# Designing a minibinder against a DUF2935 protein

The target is a DUF2935 domain-containing protein from Bacillota, possibly one domain of the full protein. Its site is largely helical, with aromatic and aliphatic side chains set among acidic and other polar residues.

Target sequence: MLFVYGDKMPLRILDEADFWKQQEAEHTVVIRQLVHNLEPRFVRALQVWEQMLERTRAAVRRMIELFVWTDPRAAAVFHGELLHLIDHCLRESRAFIHLLDQLGVESPAMYSNPTVMVVLNHIRRESEYFIGVAQAILAGHRRYTVQGAAAG

Starting design, an 81-residue minibinder: GKSLEEQLREMEEYFRQFVRDNPELAREAFENGQLNEFFQLFREDYLRDKGLDAEDELVRILFKLFPGSQFRESIFEFFYQ

Predicted complex (target, then binder):
């Protein structure tokens, strides 16, 4: 699925990153709430990841403020920093998926519980969706593409 | 008695109908980057319609897992055909 951004690409992609970094941080909480006997090393890893994801989200929100409140001529010089931030968001989501894969393989608390594994796989697919959407937004920046299925 | 997956699927179907029933609010939220606010309207509607307790642990988990890719696909399907 591709988004069409036209002249508003900076704010549109930042809105996506803000949304998905919030969701990924919430997913670390969901796992800890759902899996009562989660191994301490994974509890600590998820707590660290929550903080990292929230810091990334905070950086995204600061960039939104720059593009909203800064004179357009000055904002244009931050375009390189915008693309660096989005690239960081994507690499972080890939690393987060790696953690989710580790949980599924290395945590008896996770892999011995089918209900927990369903949630883990759902969360994993959600991060994959963000990566795909963000890549499509960046690709669509150079060209117009109408994406998504027809309503109803 | 329903599985978590089944409940997520039901929420997704309900949300698609909610978008169809509120097209101007959905469009405004999408165009202005206010999808979180639109989610709150949906959440309130769903809790009321299903008679769910907002403080129930399972209900809170459901709303942390939703909104997700299906939410965004529902919006894009509605506006991009």
């Amino acid at each position: 699925m591709l988004f069409v951004y036209g002249d508003k690409m900076p704010l549109r992609i930042l809105d996506e990153a803000d949304f998905w970094k919030q969701q990924e941080a919430e997913h670390t909480v969901v796992i800890r709430q759902l899996v009562h006997n989660l191994e301490p090393r994974f509890v600590r890893a998820l707590q660290v990841w929550e903080q990292m994801l929230e810091r990334t989200r905070a950086a995204v929100r600061r960039m939104i403020e720059l593009f909203v409140w800064t004179d357009p001529r000055a904002a244009a010089v931050f375009h390189g920093e915008l693309l660096h931030l989005i690239d960081h968001c994507l690499r972080e989501s890939r690393a987060f998926i790696h953690l989710l894969d580790q949980l599924g393989v290395e945590s008896p608390a996770m892999y011995s519980n089918p209900t927990v594994m369903v949630v883990l796989n759902h969360i994993r697919r959600e991060s994959e969706y963000f990566i795909g959407v963000a890549q499509a937004i960046l690709a669509g920046h150079r060209r117009y593409t109408v994406q998504g299925a027809a309503a109803g | 008695g329903k599985s978590l997956e089944e409940q997520l699927r039901e929420m997704e179907e309900y949300f698609r109908q909610f978008v169809r029933d509120n097209p101007e609010l959905a469009r405004e939220a999408f165009e202005n980057g206010q999808l979180n606010e639109f989610f709150q309207l949906f959440r309130e509607d769903y809790l009321r319609d299903k008679g769910l307790d907002a403080e129930d642990e399972l209900v809170r988990i459901l709303f942390k897992l939703f909104p997700g890719s299906q939410f965004r696909e529902s919006i894009f399907e509605f506006f991009y055909q």

Initially, binder helix 4 lies against target V30, V119 and I123, while helix 5 reaches target E16, F19, W20, E126 and Y129. All structures and binding effects here are model predictions, not experimental findings. Each variant is made from the incumbent, the best design so far.

## 1. Y80M

Binder Y80, on helix 5, only grazes target V4 and G148. No effect on affinity is expected from Y80M, and it is not kept. Methionine finds no lasting contact, suggesting that this position contributes little.

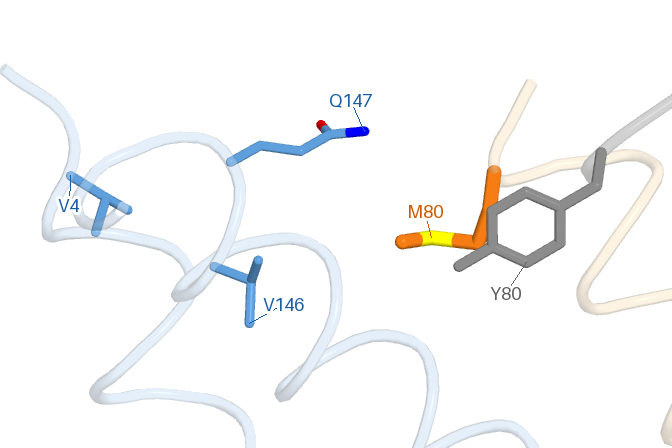
Y80M near target V4, V146 and Q147, with the old side chain gray, the new one orange and target residues blue. These views use one predicted model apiece and draw its polar contacts as dashes; the discussion ignores those that don't recur across predictions.

## 2. R72H

Binder R72, on helix 5, forms a salt bridge with target E16 and rests against F19 and W20. Per the model, binding after R72H moves upward, making this the incumbent.

Histidine lies against target E16 and Y129 and hydrogen-bonds to both, so a compact polar ring probably fits better than a long charged chain. The pose shifts: binder F30, L35 and G68 gain contact with target R12, F19 and E126 respectively, while binder K64 loses its salt bridge to E26.

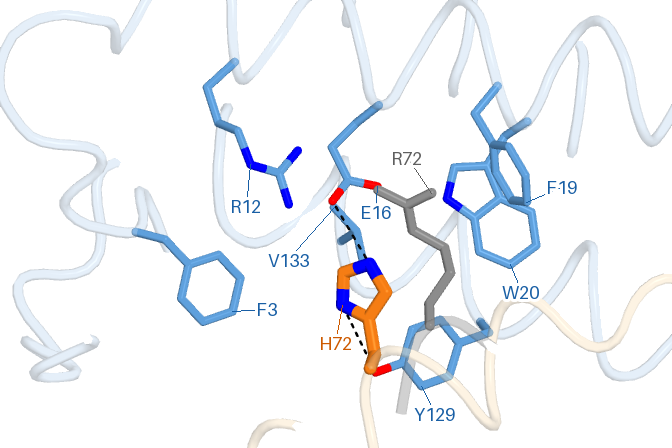
R72H among target E16, F19, W20 and Y129.

## 3. F30Y and N36V

Binder F30, on helix 2, leans on target R12, while N36, on helix 3, brushes target D18, F19 and Q22. With F30Y and N36V, predicted binding worsens, and the incumbent stays.

Y30 still meets R12 and V36 remains marginal, but binder L8, L35 and I61 lose contacts. The cost may be indirect and cannot be assigned to either mutation.

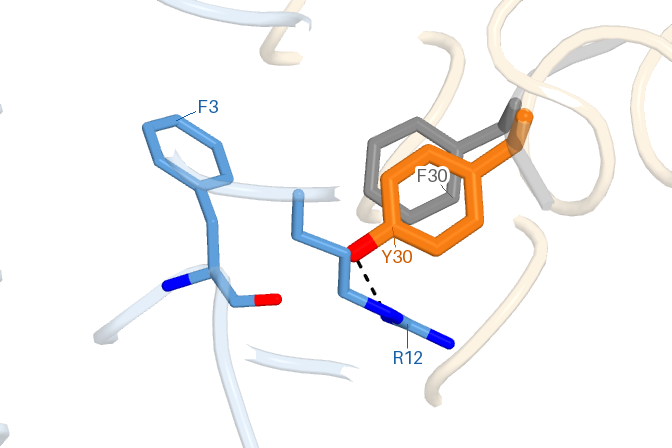
F30Y beside target F3 and R12, with the old binder laid onto the new pose.

## 4. L65F and Y80W

Binder L65, on helix 4, nestles among target V30, V119, H122 and I123, with a backbone hydrogen bond to H122. Binder Y80 has no stable partner. In predicted binding, L65F with Y80W is a large step backward and is dropped.

The model cannot place this binder reliably. A phenyl ring may be too bulky for the leucine's pocket, though Y80W could contribute.

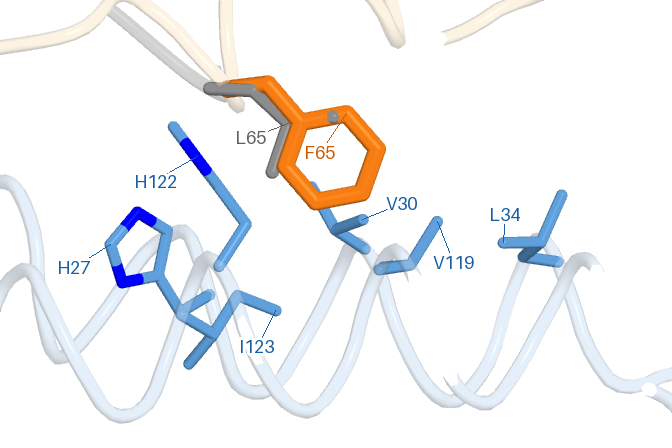
L65F among target V30, V119, H122 and I123.

## 5. L65H and F79L

Binder L65 occupies that same pocket, while F79, on helix 5, makes no lasting target contact. Modelled with the target, the L65H and F79L variant seems a far weaker binder and is discarded.

No dependable pose emerges. Burying a polar ring among aliphatic side chains is a plausible cost, although F79L might also disturb the binder's fold.

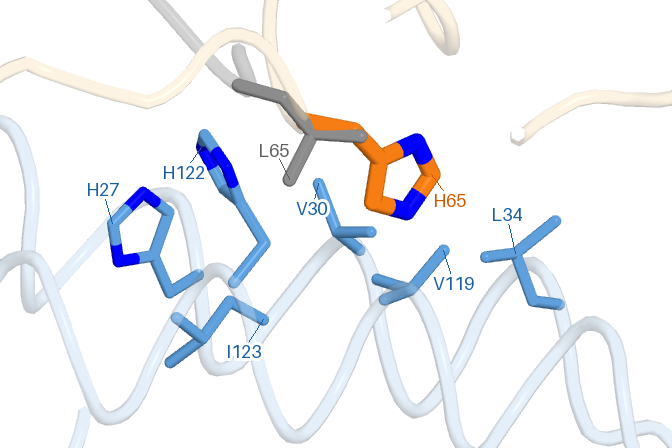
L65H near target V30, V119 and I123, with the variant laid onto the earlier design's pose.

## 6. F39K and S69I

Binder F39, on helix 3, has no regular target partner. S69, on helix 5, hydrogen-bonds to target E126 through side chain and backbone and touches Y129. The predicted effect of F39K with S69I on affinity is strongly beneficial, and both carry forward.

K39 forms a salt bridge with target E26 and a hydrogen bond with Q23. I69 keeps the backbone bond and lies across target R125, E126 and Y129. Charge pairing and broader nonpolar contact could both help, but their shares are unresolved.

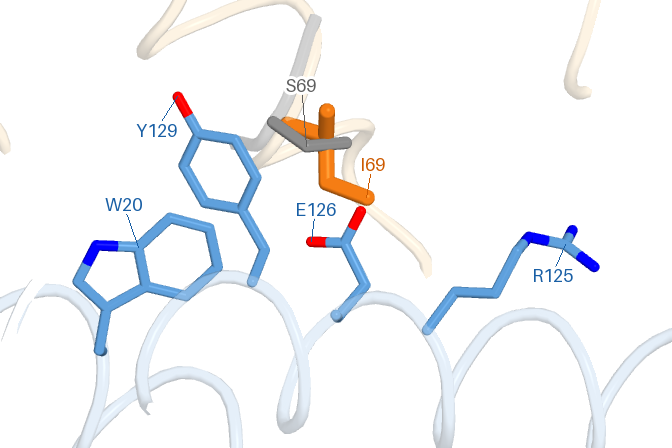
S69I with target W20, R125, E126 and Y129.

## 7. E31K and L35I

Binder E31, on helix 2, skims target K8 and R12. L35, on helix 3, sits against target D15, E16 and F19, with a backbone hydrogen bond to D15. Per the model, binding after E31K and L35I moves sharply downward, so neither is kept.

I35 retains only F19, K31 has no stable contact, and binder N32, Q34 and N36 lose hydrogen bonds. Isoleucine's branching near the backbone may unseat this stretch, or lysine may be repelled by target K8 and R12.

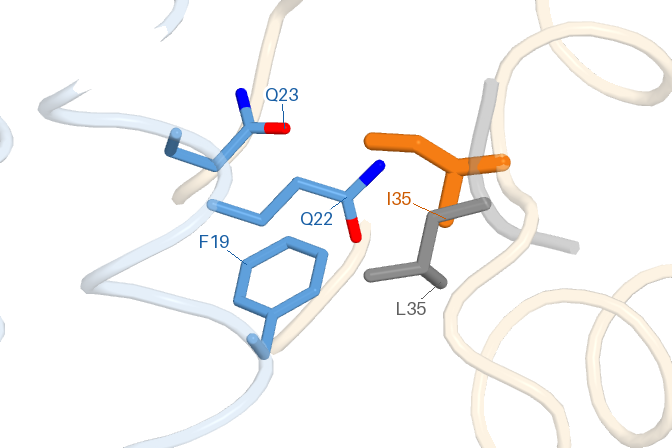
L35I near target F19, Q22 and Q23, with the old binder laid onto the new pose.

## 8. E5Q and P67V

Binder E5, on helix 1, touches target V118, and loop residue P67 grazes target H122 and E126. With E5Q and P67V, computed binding worsens greatly, and the incumbent stands.

Q5 keeps V118 and V67 meets H122, but binder I61 loses target L34 and binder H72 loses W20. Proline's rigidity may help align the helices flanking the loop, though the lost charge at position 5 could also matter.

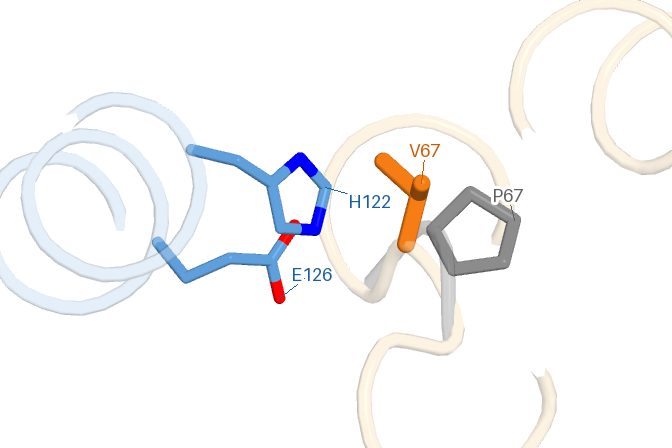
P67V beside target H122 and E126.

## 9. F66H and F76W

Binder loop residue F66 covers target F19 and Q23, with a backbone hydrogen bond to Q23. F76, on helix 5, touches target M1. In predicted binding, F66H with F76W is a major step backward and is set aside.

H66 makes only faint contacts, W76 meets target F3, and binder H72 no longer rests against E16. Losing the phenyl ring against F19 is a likely cause, although it is not isolated.

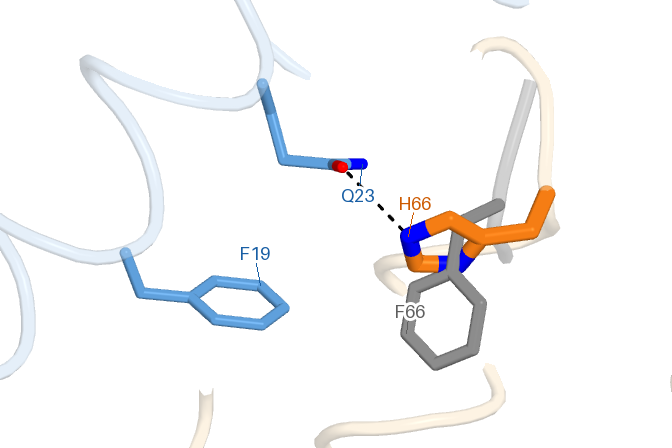
F66H beside target F19 and Q23.

## 10. N36V and Y80R

Binder N36 now hydrogen-bonds to target D18 and Q22 and touches F19, while binder Y80 rests on target V4. Modelled in complex, the N36V and Y80R variant seems a stronger binder and becomes the incumbent.

V36 lies against D18 and F19, R80 has no lasting contact, and binder K39 gains F19. Better burial of F19 may outweigh the lost hydrogen bonds, but Y80R may contribute. N36V also appears in the unfavorable variant 3, so its partner mutation or background seems to matter.

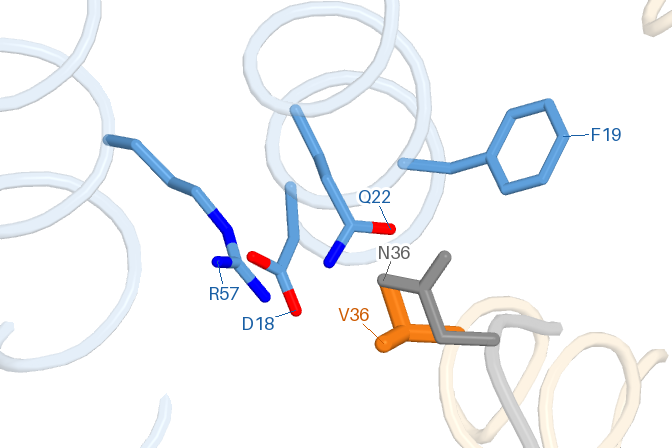
N36V among target D18, F19, Q22 and R57.

## 11. F30D and F71R

Binder F30 contacts target Y5 and has a backbone hydrogen bond to R12. F71, on helix 5, leans on target F19. The expected effect of F30D with F71R on affinity is severely detrimental, and both are dropped.

The model finds no convincing placement. Replacing these aromatic rings with charges may damage the interface, the binder's core, or both.

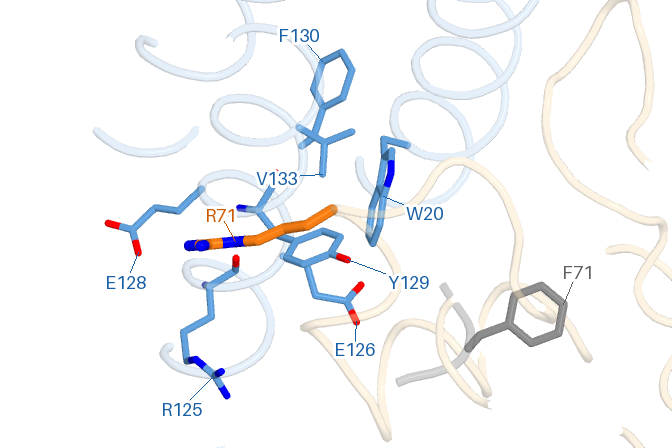
F71R near target W20, E126 and Y129, with the variant laid onto the earlier design's pose.

## 12. Q34R

Binder Q34, on helix 3, has a backbone hydrogen bond to target D15. Per the model, binding after Q34R moves neither up nor down, so glutamine stays. Arginine preserves the bond, which probably depends little on the side chain.

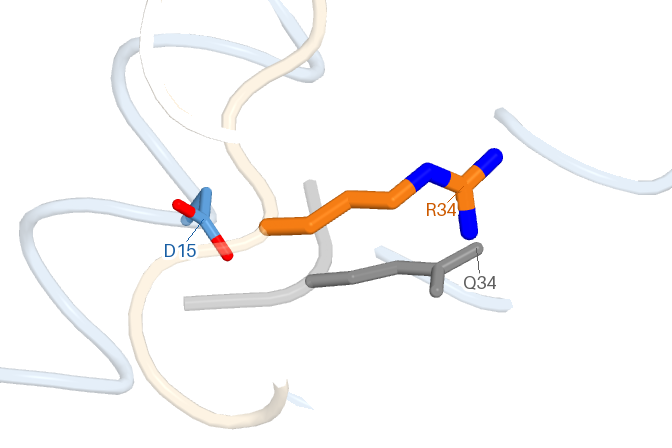
Q34R beside target D15.

## 13. F30Q and L65Y

Binder F30 engages target Y5 and R12, while binder L65 contacts V119 and I123 and has a backbone hydrogen bond to H122. With F30Q and L65Y, predicted binding worsens markedly, and the pair is rejected.

Q30 only skims R12. Y65 reaches target V30, V119 and H122 but loses I123 and the backbone bond. This again suggests that rings fit poorly at 65, though each comes with a second mutation.

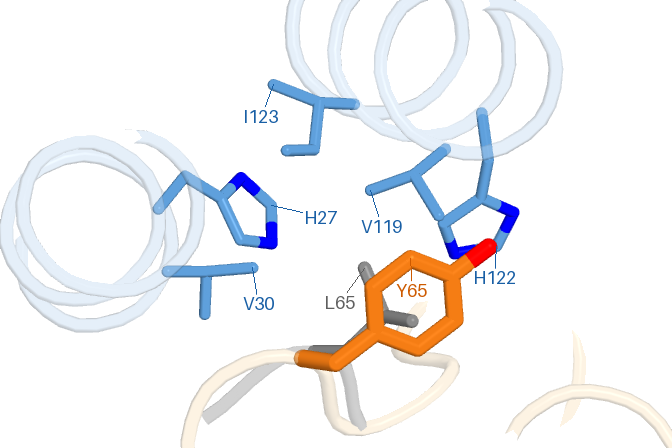
L65Y among target V30, V119, H122 and I123.

## 14. V36W and I61F

Binder V36 meets target D18 and F19, and I61, on helix 4, meets target V30 and L34. In predicted binding, V36W with I61F is neither a gain nor a loss, and the incumbent remains.

W36 spans target F19, Q22 and R57, and F61 adds Q33, while binder L35 loses E16. These positions seem to have room for bulk, with new contacts perhaps offset by losses nearby.

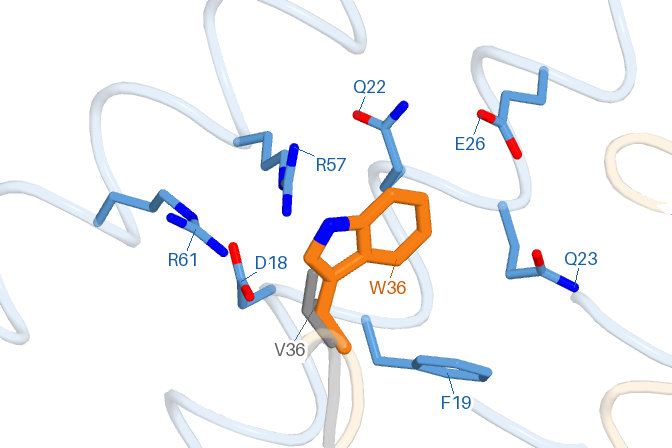
V36W among target D18, F19, Q22 and R57.

## 15. F30L and E31D

Binder F30 engages target Y5 and R12, and binder E31 brushes K8 and R12. Modelled with the target, the F30L and E31D variant seems no different as a binder and is not adopted.

Neither new residue holds a target contact, so the F30 contacts appear dispensable. Earlier losses involving this position may reflect the accompanying mutations or a need for a nonpolar side chain within the binder.

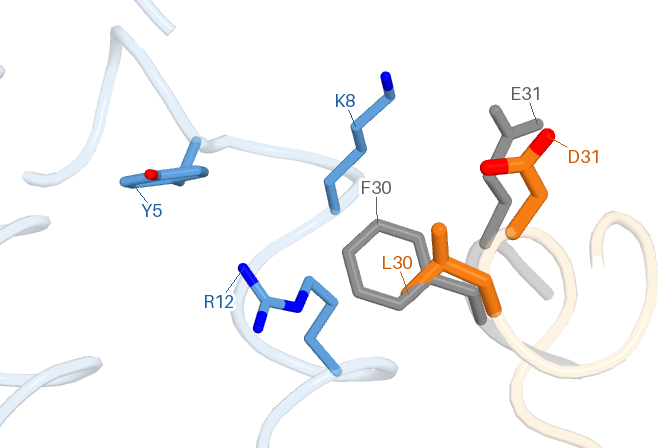
F30L and E31D near target Y5, K8 and R12.

## 16. F71Y and F76I

Binder F71 rests on target F19, while binder F76 now grazes R12 and E16. The predicted effect of F71Y with F76I on affinity is detrimental, and neither is kept.

Y71 retains F19 and I76 reaches target F3. Binder F66 switches its backbone bond from Q23 to H122, and binder I61 trades V30 for Q33. These exchanges do not clearly explain the loss.

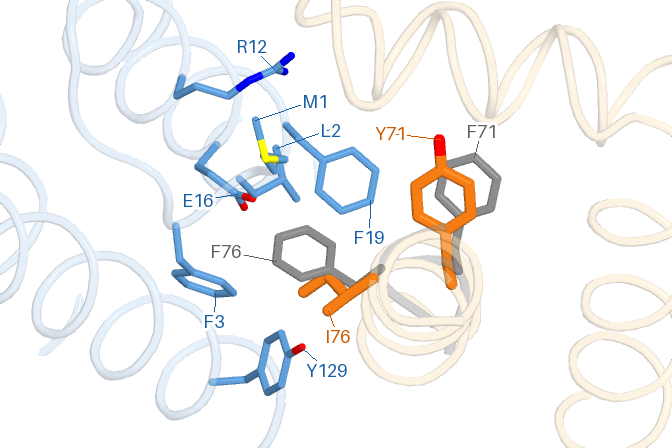
F76I and F71Y with target F3, R12, E16 and F19.

## The resulting design

The best design overall is variant 10, carrying N36V, F39K, S69I, R72H and Y80R. It is predicted to bind far better than the start, with a confidently modelled interface.

Final sequence: GKSLEEQLREMEEYFRQFVRDNPELAREAFENGQLVEFKQLFREDYLRDKGLDAEDELVRILFKLFPGIQFHESIFEFFRQ

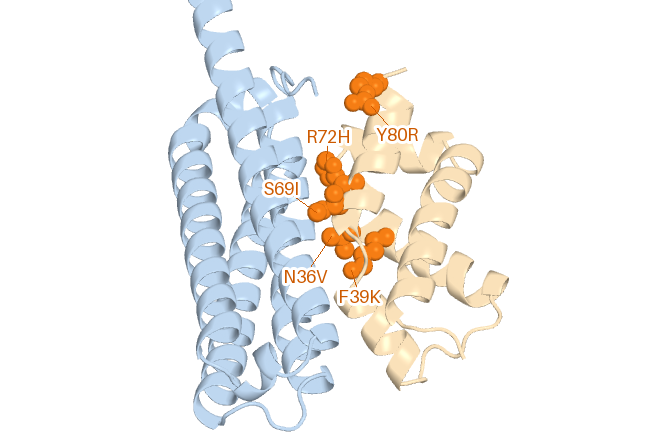
The whole final complex, with the target pale blue, the binder pale orange and side chains that differ from the start as orange spheres.

## What this target wants

The predictions favor nonpolar cover around target F19, supplied by binder L35, V36, F66 and F71. They also favor leucine at binder position 65 against target V119 and I123, with a hydrophobic residue at 61 against V30 and L34.

Among polar contacts, histidine at binder 72, bridging target E16 and Y129, is the only gain traced to a single mutation. Lysine at 39, facing target Q23 and E26, is favored jointly with isoleucine at 69, against Y129. Backbone hydrogen bonds to target D15, Q23, H122 and E126 support the pose.

Binder positions 34 and 80 accept some change, as do 30 with 31 and 36 with 61. The predictions disfavor rings at 65, polar replacements for F30, F66 or F71, and the variants containing L35I or P67V. Each of these cautions rests on paired mutations, so the partner may share the cost.